Client: The target is histone H1 from the Bacteroidota/Chlorobiota group: MKKSEIELNRYQELLQMVKSFETNFINFYKKGNKSAGVKLRKNMQTIRAYAKSIRFEVQDIRKNKVGIKTKKKNKGQISIFQ

The starting nanobody, numbered sequentially, is: QVQLQESGGGLVQAGGSLRLSCAASGRTYLIQIVGWFRQAPGKEREFVAAINLIDGSTKYVDSVKGRFTISRDNSKNTVYLEMNSLKPEDTAVYYCGAARRLFIDLDDESKYNYWGQGTQVTVSS

Consultant: All the structures and binding effects I describe are computer predictions, not laboratory measurements.

Client: The first round is T28V+L53V. The binder's T28, in CDR1, rests on target I80, and its L53, in CDR2, on target F81. What happens?

Consultant: Predicted binding is essentially unchanged, so the starting design remains the incumbent. V28 still meets I80, while the shorter V53 only grazes F81, a loss that seems tolerable.

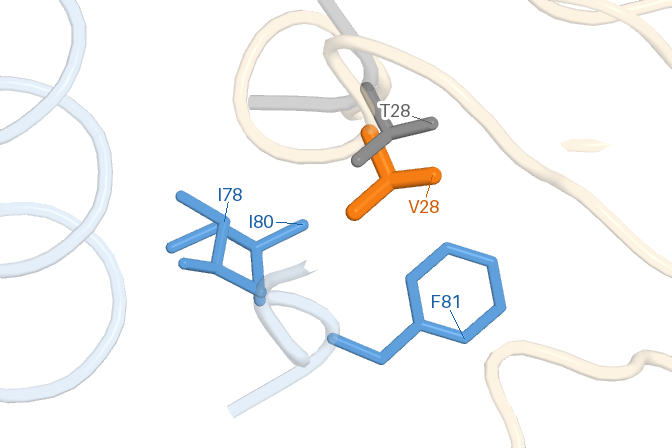
T28V beside target I78, I80 and F81, with the old side chain gray, the new one orange and target residues blue. The close-ups each come from a single predicted structure, whose polar contacts are dashed; the text goes by what most predictions agree on, which may be fewer bonds.

Client: And Y29N+D55H? Y29 lies against target F56, E57 and D60, hydrogen-bonding to D60 and, through its backbone, to S53. D55 just brushes target K42 and T46.

Consultant: Computed binding goes down sharply, and no reliable pose emerges. Losing the ring's broad contact is a plausible cause, though H55 may contribute.

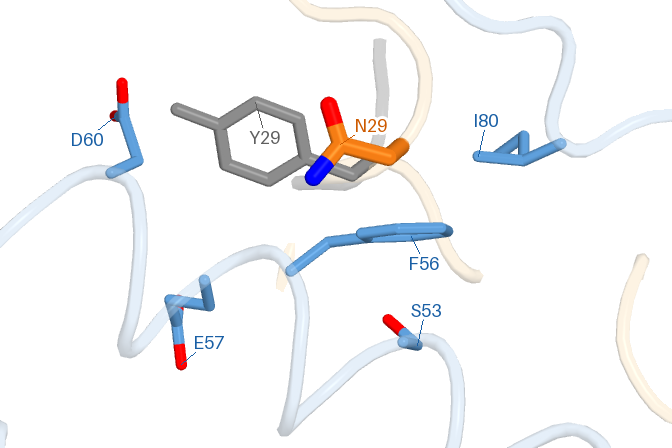
Y29N with target S53, F56, E57, D60 and I80.

Client: What about D55G+L102I? In CDR3, L102 touches target Y50, and its backbone hydrogen-bonds to target E13.

Consultant: Predicted affinity is lower. I102 keeps both partners, and G55 adds a backbone hydrogen bond to target K42, so the contacts don't explain the decline.

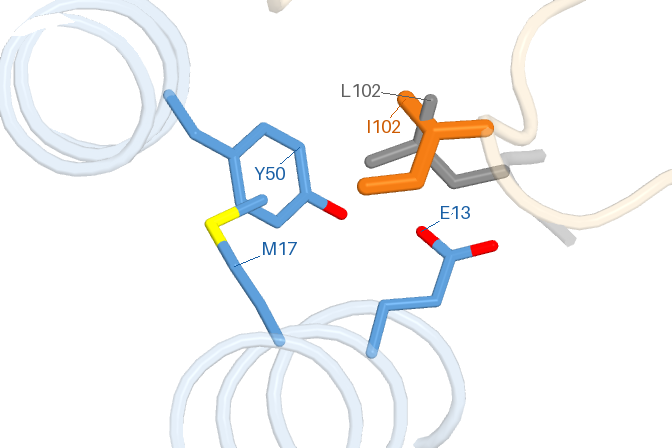
L102I with target E13, M17 and Y50.

Client: Next is I54Q+R101Q. I54 leans on target Y50, while R101 hydrogen-bonds to target N9 and forms a salt bridge with E13.

Consultant: The modelled interaction gets weaker. Q54 gains a hydrogen bond to Y50's backbone, but neutral Q101 leaves E13 for target I6, and binder Y29 and Q32 lose their bonds to target S53. The missing charge pair probably matters.

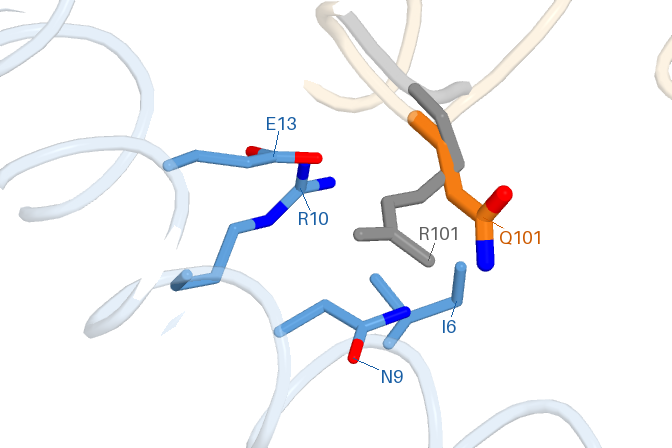
R101Q with target I6, N9, R10 and E13.

Client: How does T28M+Y29N fare, replacing the contacts with target I80 and the F56-to-D60 patch?

Consultant: It is predicted to be harmful. M28 retains I80, and N29 still touches F56 and E57 but loses D60 and S53. A small amide apparently covers this helix less well than a ring.

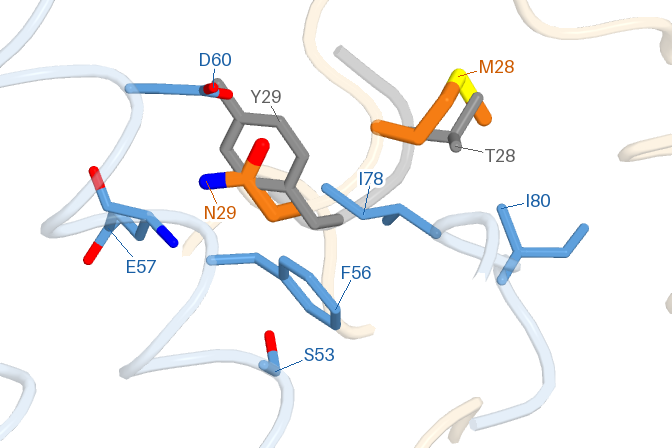
T28M+Y29N with target S53, F56, E57, D60, I78 and I80.

Client: Take L53Y+R101Y, at the residues facing target F81 and target N9 and E13.

Consultant: Predicted binding is reduced, and the pose shifts. Y53 finds no lasting partner. Y101 lies against N9 and E13 but cannot form the salt bridge. Either loss could be responsible.

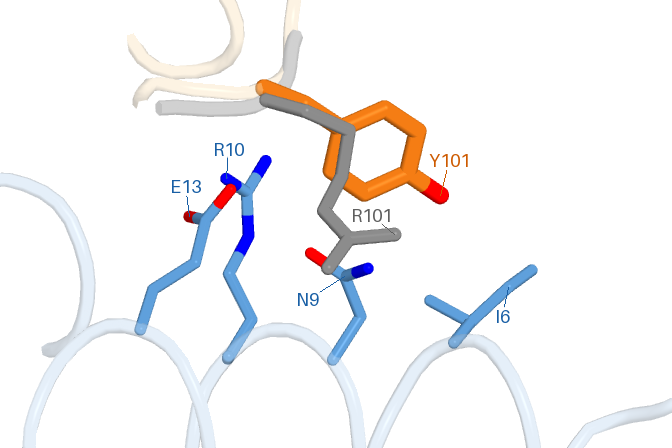
R101Y with target I6, N9, R10 and E13.

Client: And I31F+I54Y? The first isoleucine touches target I80, the second target Y50.

Consultant: Computed binding goes down. Y54 spreads over target A49, Y50 and S53, hydrogen-bonding to S53 and T46. However, F31 loses I80, and binder Q32 loses its bond to S53. The rings may be too bulky here.

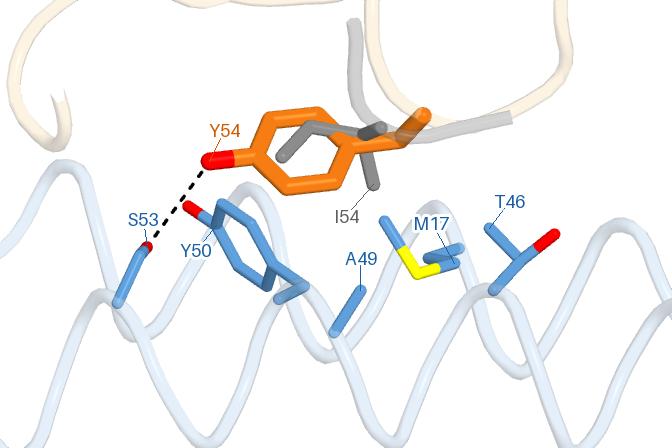
I54Y with target M17, T46, A49, Y50 and S53.

Client: What of L53F+R101P, again at the F81 contact and the E13 salt bridge?

Consultant: Predicted affinity is far lower, with no dependable placement of the binder. Proline removes the charge and may distort CDR3, although F53's share is unknown.

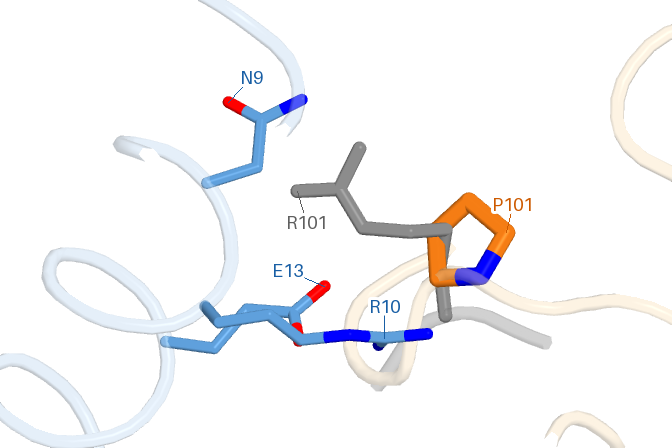
R101P with target N9, R10 and E13.

Client: Now Y29R+L102K. The old residues lie against target F56, E57 and D60, and against target Y50, respectively.

Consultant: The modelled interaction gets much weaker, and the complex has no trustworthy arrangement. Despite acidic neighbors, both sites may need hydrophobic surface more than positive charge.

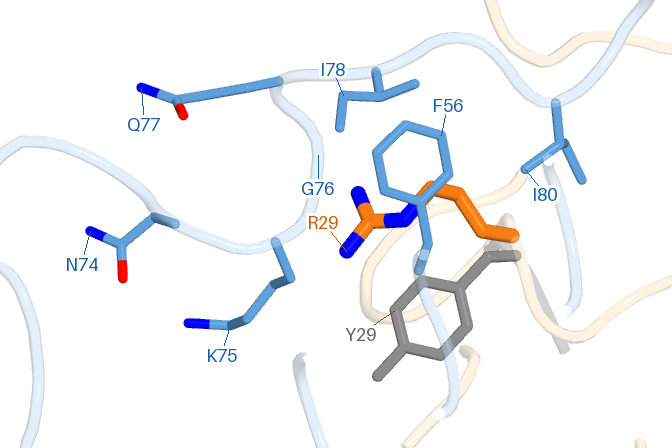
Y29R laid onto the earlier design's pose, with target F56, Q77, I78 and I80.

Client: How about R27K+Y29W? R27 forms a salt bridge with target D60, which also accepts a hydrogen bond from Y29.

Consultant: Predicted binding is improved, making this the incumbent. K27 preserves the bridge. W29 gives up the D60 hydrogen bond but still covers F56, E57 and D60, while binder framework residue N77 gains contacts with target I78 and S79. The larger ring may seat the loop better, but neither change is isolated.

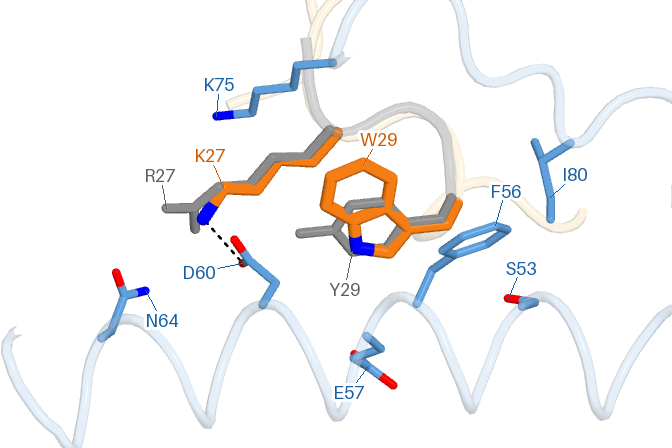
R27K+Y29W with target S53, F56, E57, D60 and I80.

Client: From there, K27Y+Q32T? K27 pairs with target D60, and Q32 touches target Y50 and hydrogen-bonds to S53.

Consultant: The pair is predicted to be very harmful. Y27 hardly reaches D60, T32 only skims target R10 and Y50, and binder N77 loses its new contacts. The broken salt bridge is a likely contributor.

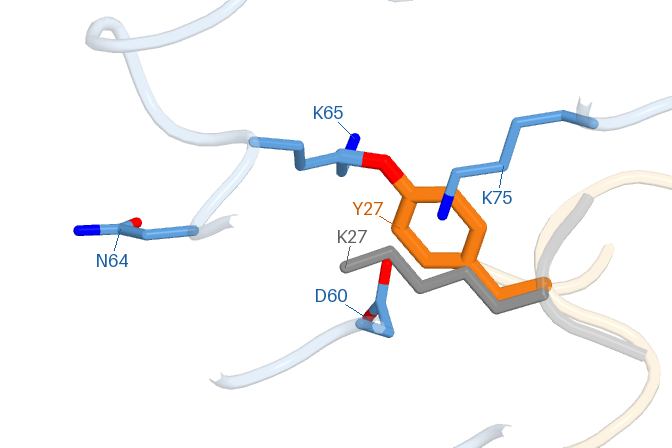
K27Y with target D60, N64, K65 and K75.

Client: And D55N+L102M? D55 now rests on target T46, and L102 on target E13 and Y50.

Consultant: Predicted affinity is lower. N55 loosens from T46, while M102 keeps its backbone bond but trades side-chain contact with E13 for target M17. Leucine's shape or aspartate's charge may fit better.

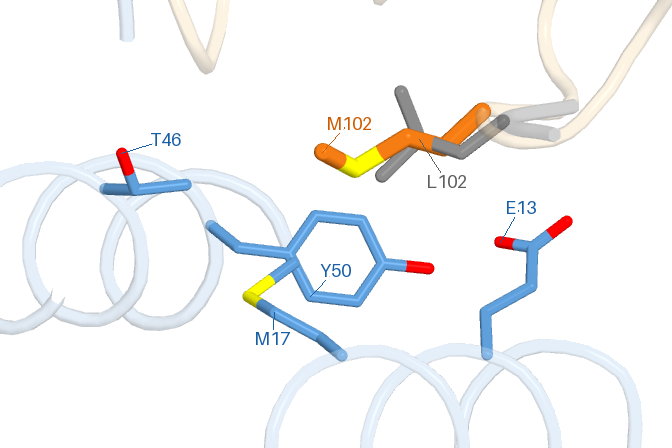
L102M with target E13, M17, T46 and Y50.

Client: What does R101D+F103V do? R101 pairs with target E13, and F103 covers target E13, Q16 and M17.

Consultant: Computed binding goes down steeply. D101 still hydrogen-bonds to target N9 but puts a negative charge beside E13, and V103 reaches only Q16. Repulsion and lost coverage probably add up.

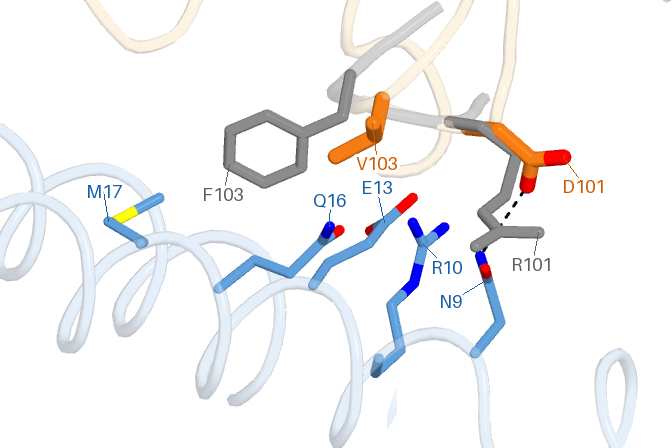
R101D+F103V with target N9, R10, E13, Q16 and M17.

Client: Consider I54M+R100T. I54 touches target T46, A49 and Y50. R100 forms a salt bridge with target E57, but its backbone bonds to target R10, bringing like charges together.

Consultant: The modelled interaction gets stronger, and this becomes the incumbent. M54 keeps A49 and Y50, and T100 keeps the backbone bond. Relieving repulsion may outweigh the lost bridge, although binder R101 now sits near R10 and methionine could also help.

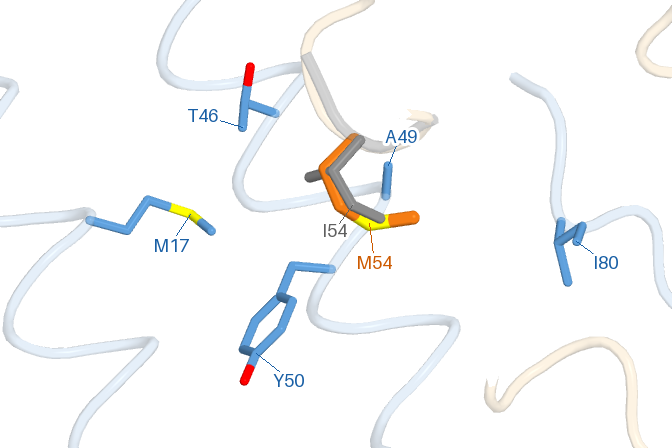
I54M with target M17, T46, A49, Y50 and I80.

Client: And I31V+S110N? I31 now only grazes target I80, and S110, in CDR3, has no persistent contact.

Consultant: These changes are predicted to be harmless but no help, so the incumbent stays. Neither new residue steadily touches the target, and there seems to be little to lose.

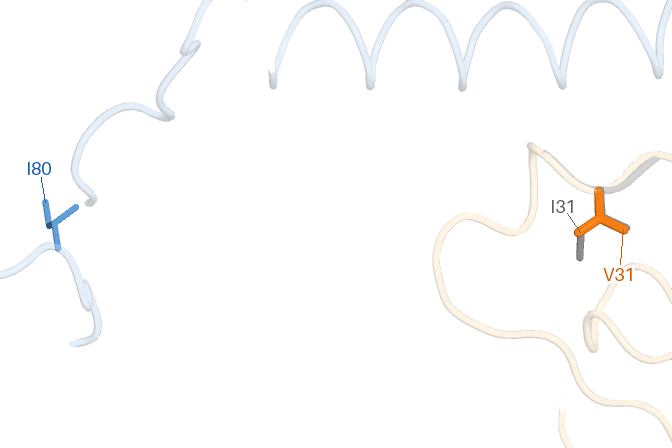
I31V beside target I80.

Client: Suppose it is I31V+Q32L, with Q32 still against target Y50 and hydrogen-bonded to S53?

Consultant: Predicted affinity is higher, and both changes enter the incumbent. V31 brushes target I80 and F81, L32 lightly meets R10, Y50 and S53, and binder W29 loses its backbone bond to S53. Since I31V made no evident difference in the previous round, Q32L is the likelier cause, though these faint contacts don't show why.

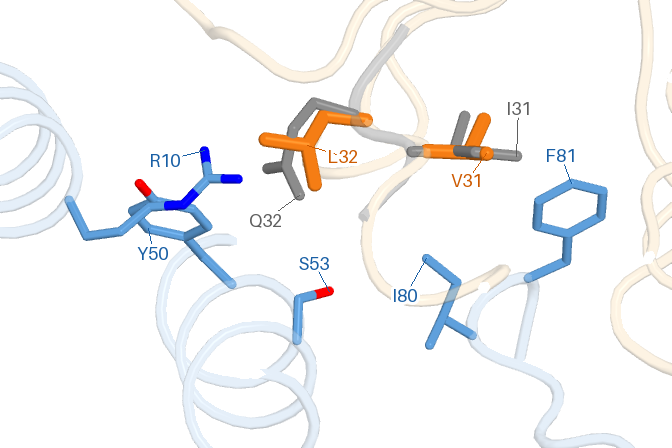
I31V+Q32L with target R10, Y50, S53, I80 and F81.

Client: What about W29I+L102R? W29 now spans target F56, E57, D60, I78 and I80, while L102 lies against target E13 and Y50.

Consultant: Predicted binding is greatly reduced, leaving no credible pose. Isoleucine probably cannot span that surface, and arginine may suit Y50 poorly.

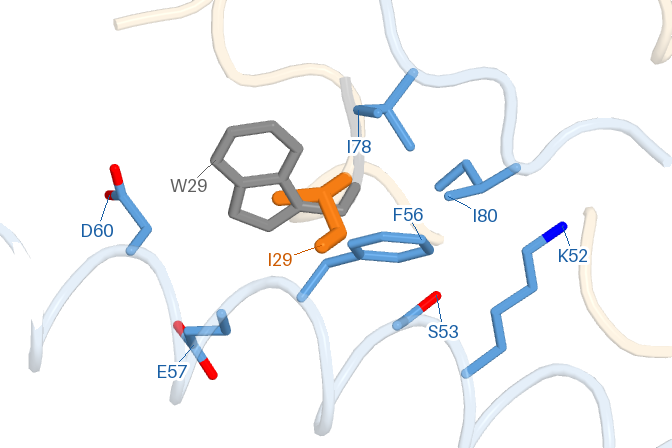
W29I laid onto the earlier design's pose, with target F56, E57, D60, I78 and I80.

Client: And T28V+M54Y? T28 now hydrogen-bonds to the backbone of target I78, and M54 touches target A49 and Y50.

Consultant: Computed binding goes down a long way. V28 cannot make that bond, which may be why a previously tolerated change could now hurt. Y54 again bonds to target T46 and S53, but binder D55 loses T46, perhaps through crowding.

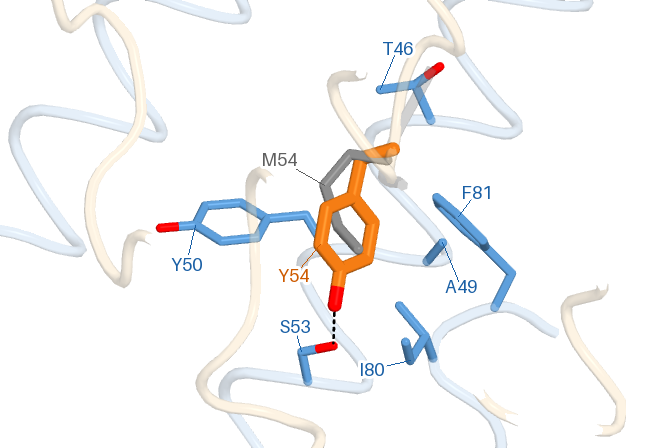
M54Y with target T46, A49, Y50, S53, I80 and F81.

Client: How does M54I+R101H fare, at the A49 and Y50 contact and the E13 salt bridge?

Consultant: The modelled interaction gets weaker. I54 adds target T46 and I80, but H101 offers E13 only a hydrogen bond, and binder N74 loses its bond to target S79. As before, giving up arginine's charge is a plausible cost.

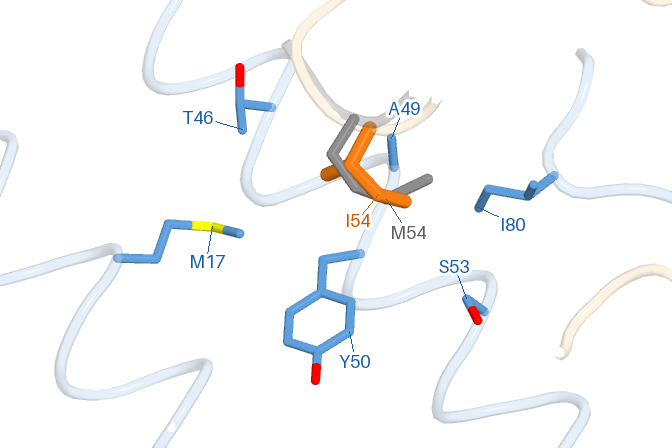
M54I with target M17, T46, A49, Y50, S53 and I80.

Client: Which design is best overall?

Consultant: The one carrying R27K+Y29W+I31V+Q32L+I54M+R100T, with a confidently modelled interface and much higher predicted affinity than the start: QVQLQESGGGLVQAGGSLRLSCAASGKTWLVLIVGWFRQAPGKEREFVAAINLMDGSTKYVDSVKGRFTISRDNSKNTVYLEMNSLKPEDTAVYYCGAATRLFIDLDDESKYNYWGQGTQVTVSS

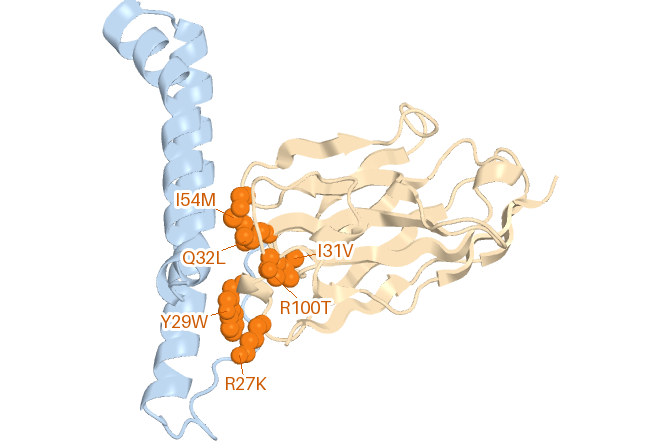
The final complex, with the target pale blue, the binder pale orange and side chains that differ from the start as orange spheres.

Client: So what does this target want?

Consultant: The predictions favor a large aromatic at binder position 29, reaching from target F56, E57 and D60 to I78 and I80, and a positive residue at 27 facing D60. In CDR3 they favor R101 paired with target E13, L102 against Y50, F103 over Q16 and M17, and a neutral residue at 100 near R10.

They also favor leucine at 32, methionine at 54 against target A49 and Y50, and keeping D55. The target's tail is held by binder T28's bond to I78 and by L53, N74, N77 and V79 around F81.

They argue against small or charged residues at 29, positive charge at 102, rings at 53 or 54, and replacing R101. Because the changes come in pairs, these single-position preferences remain inferences.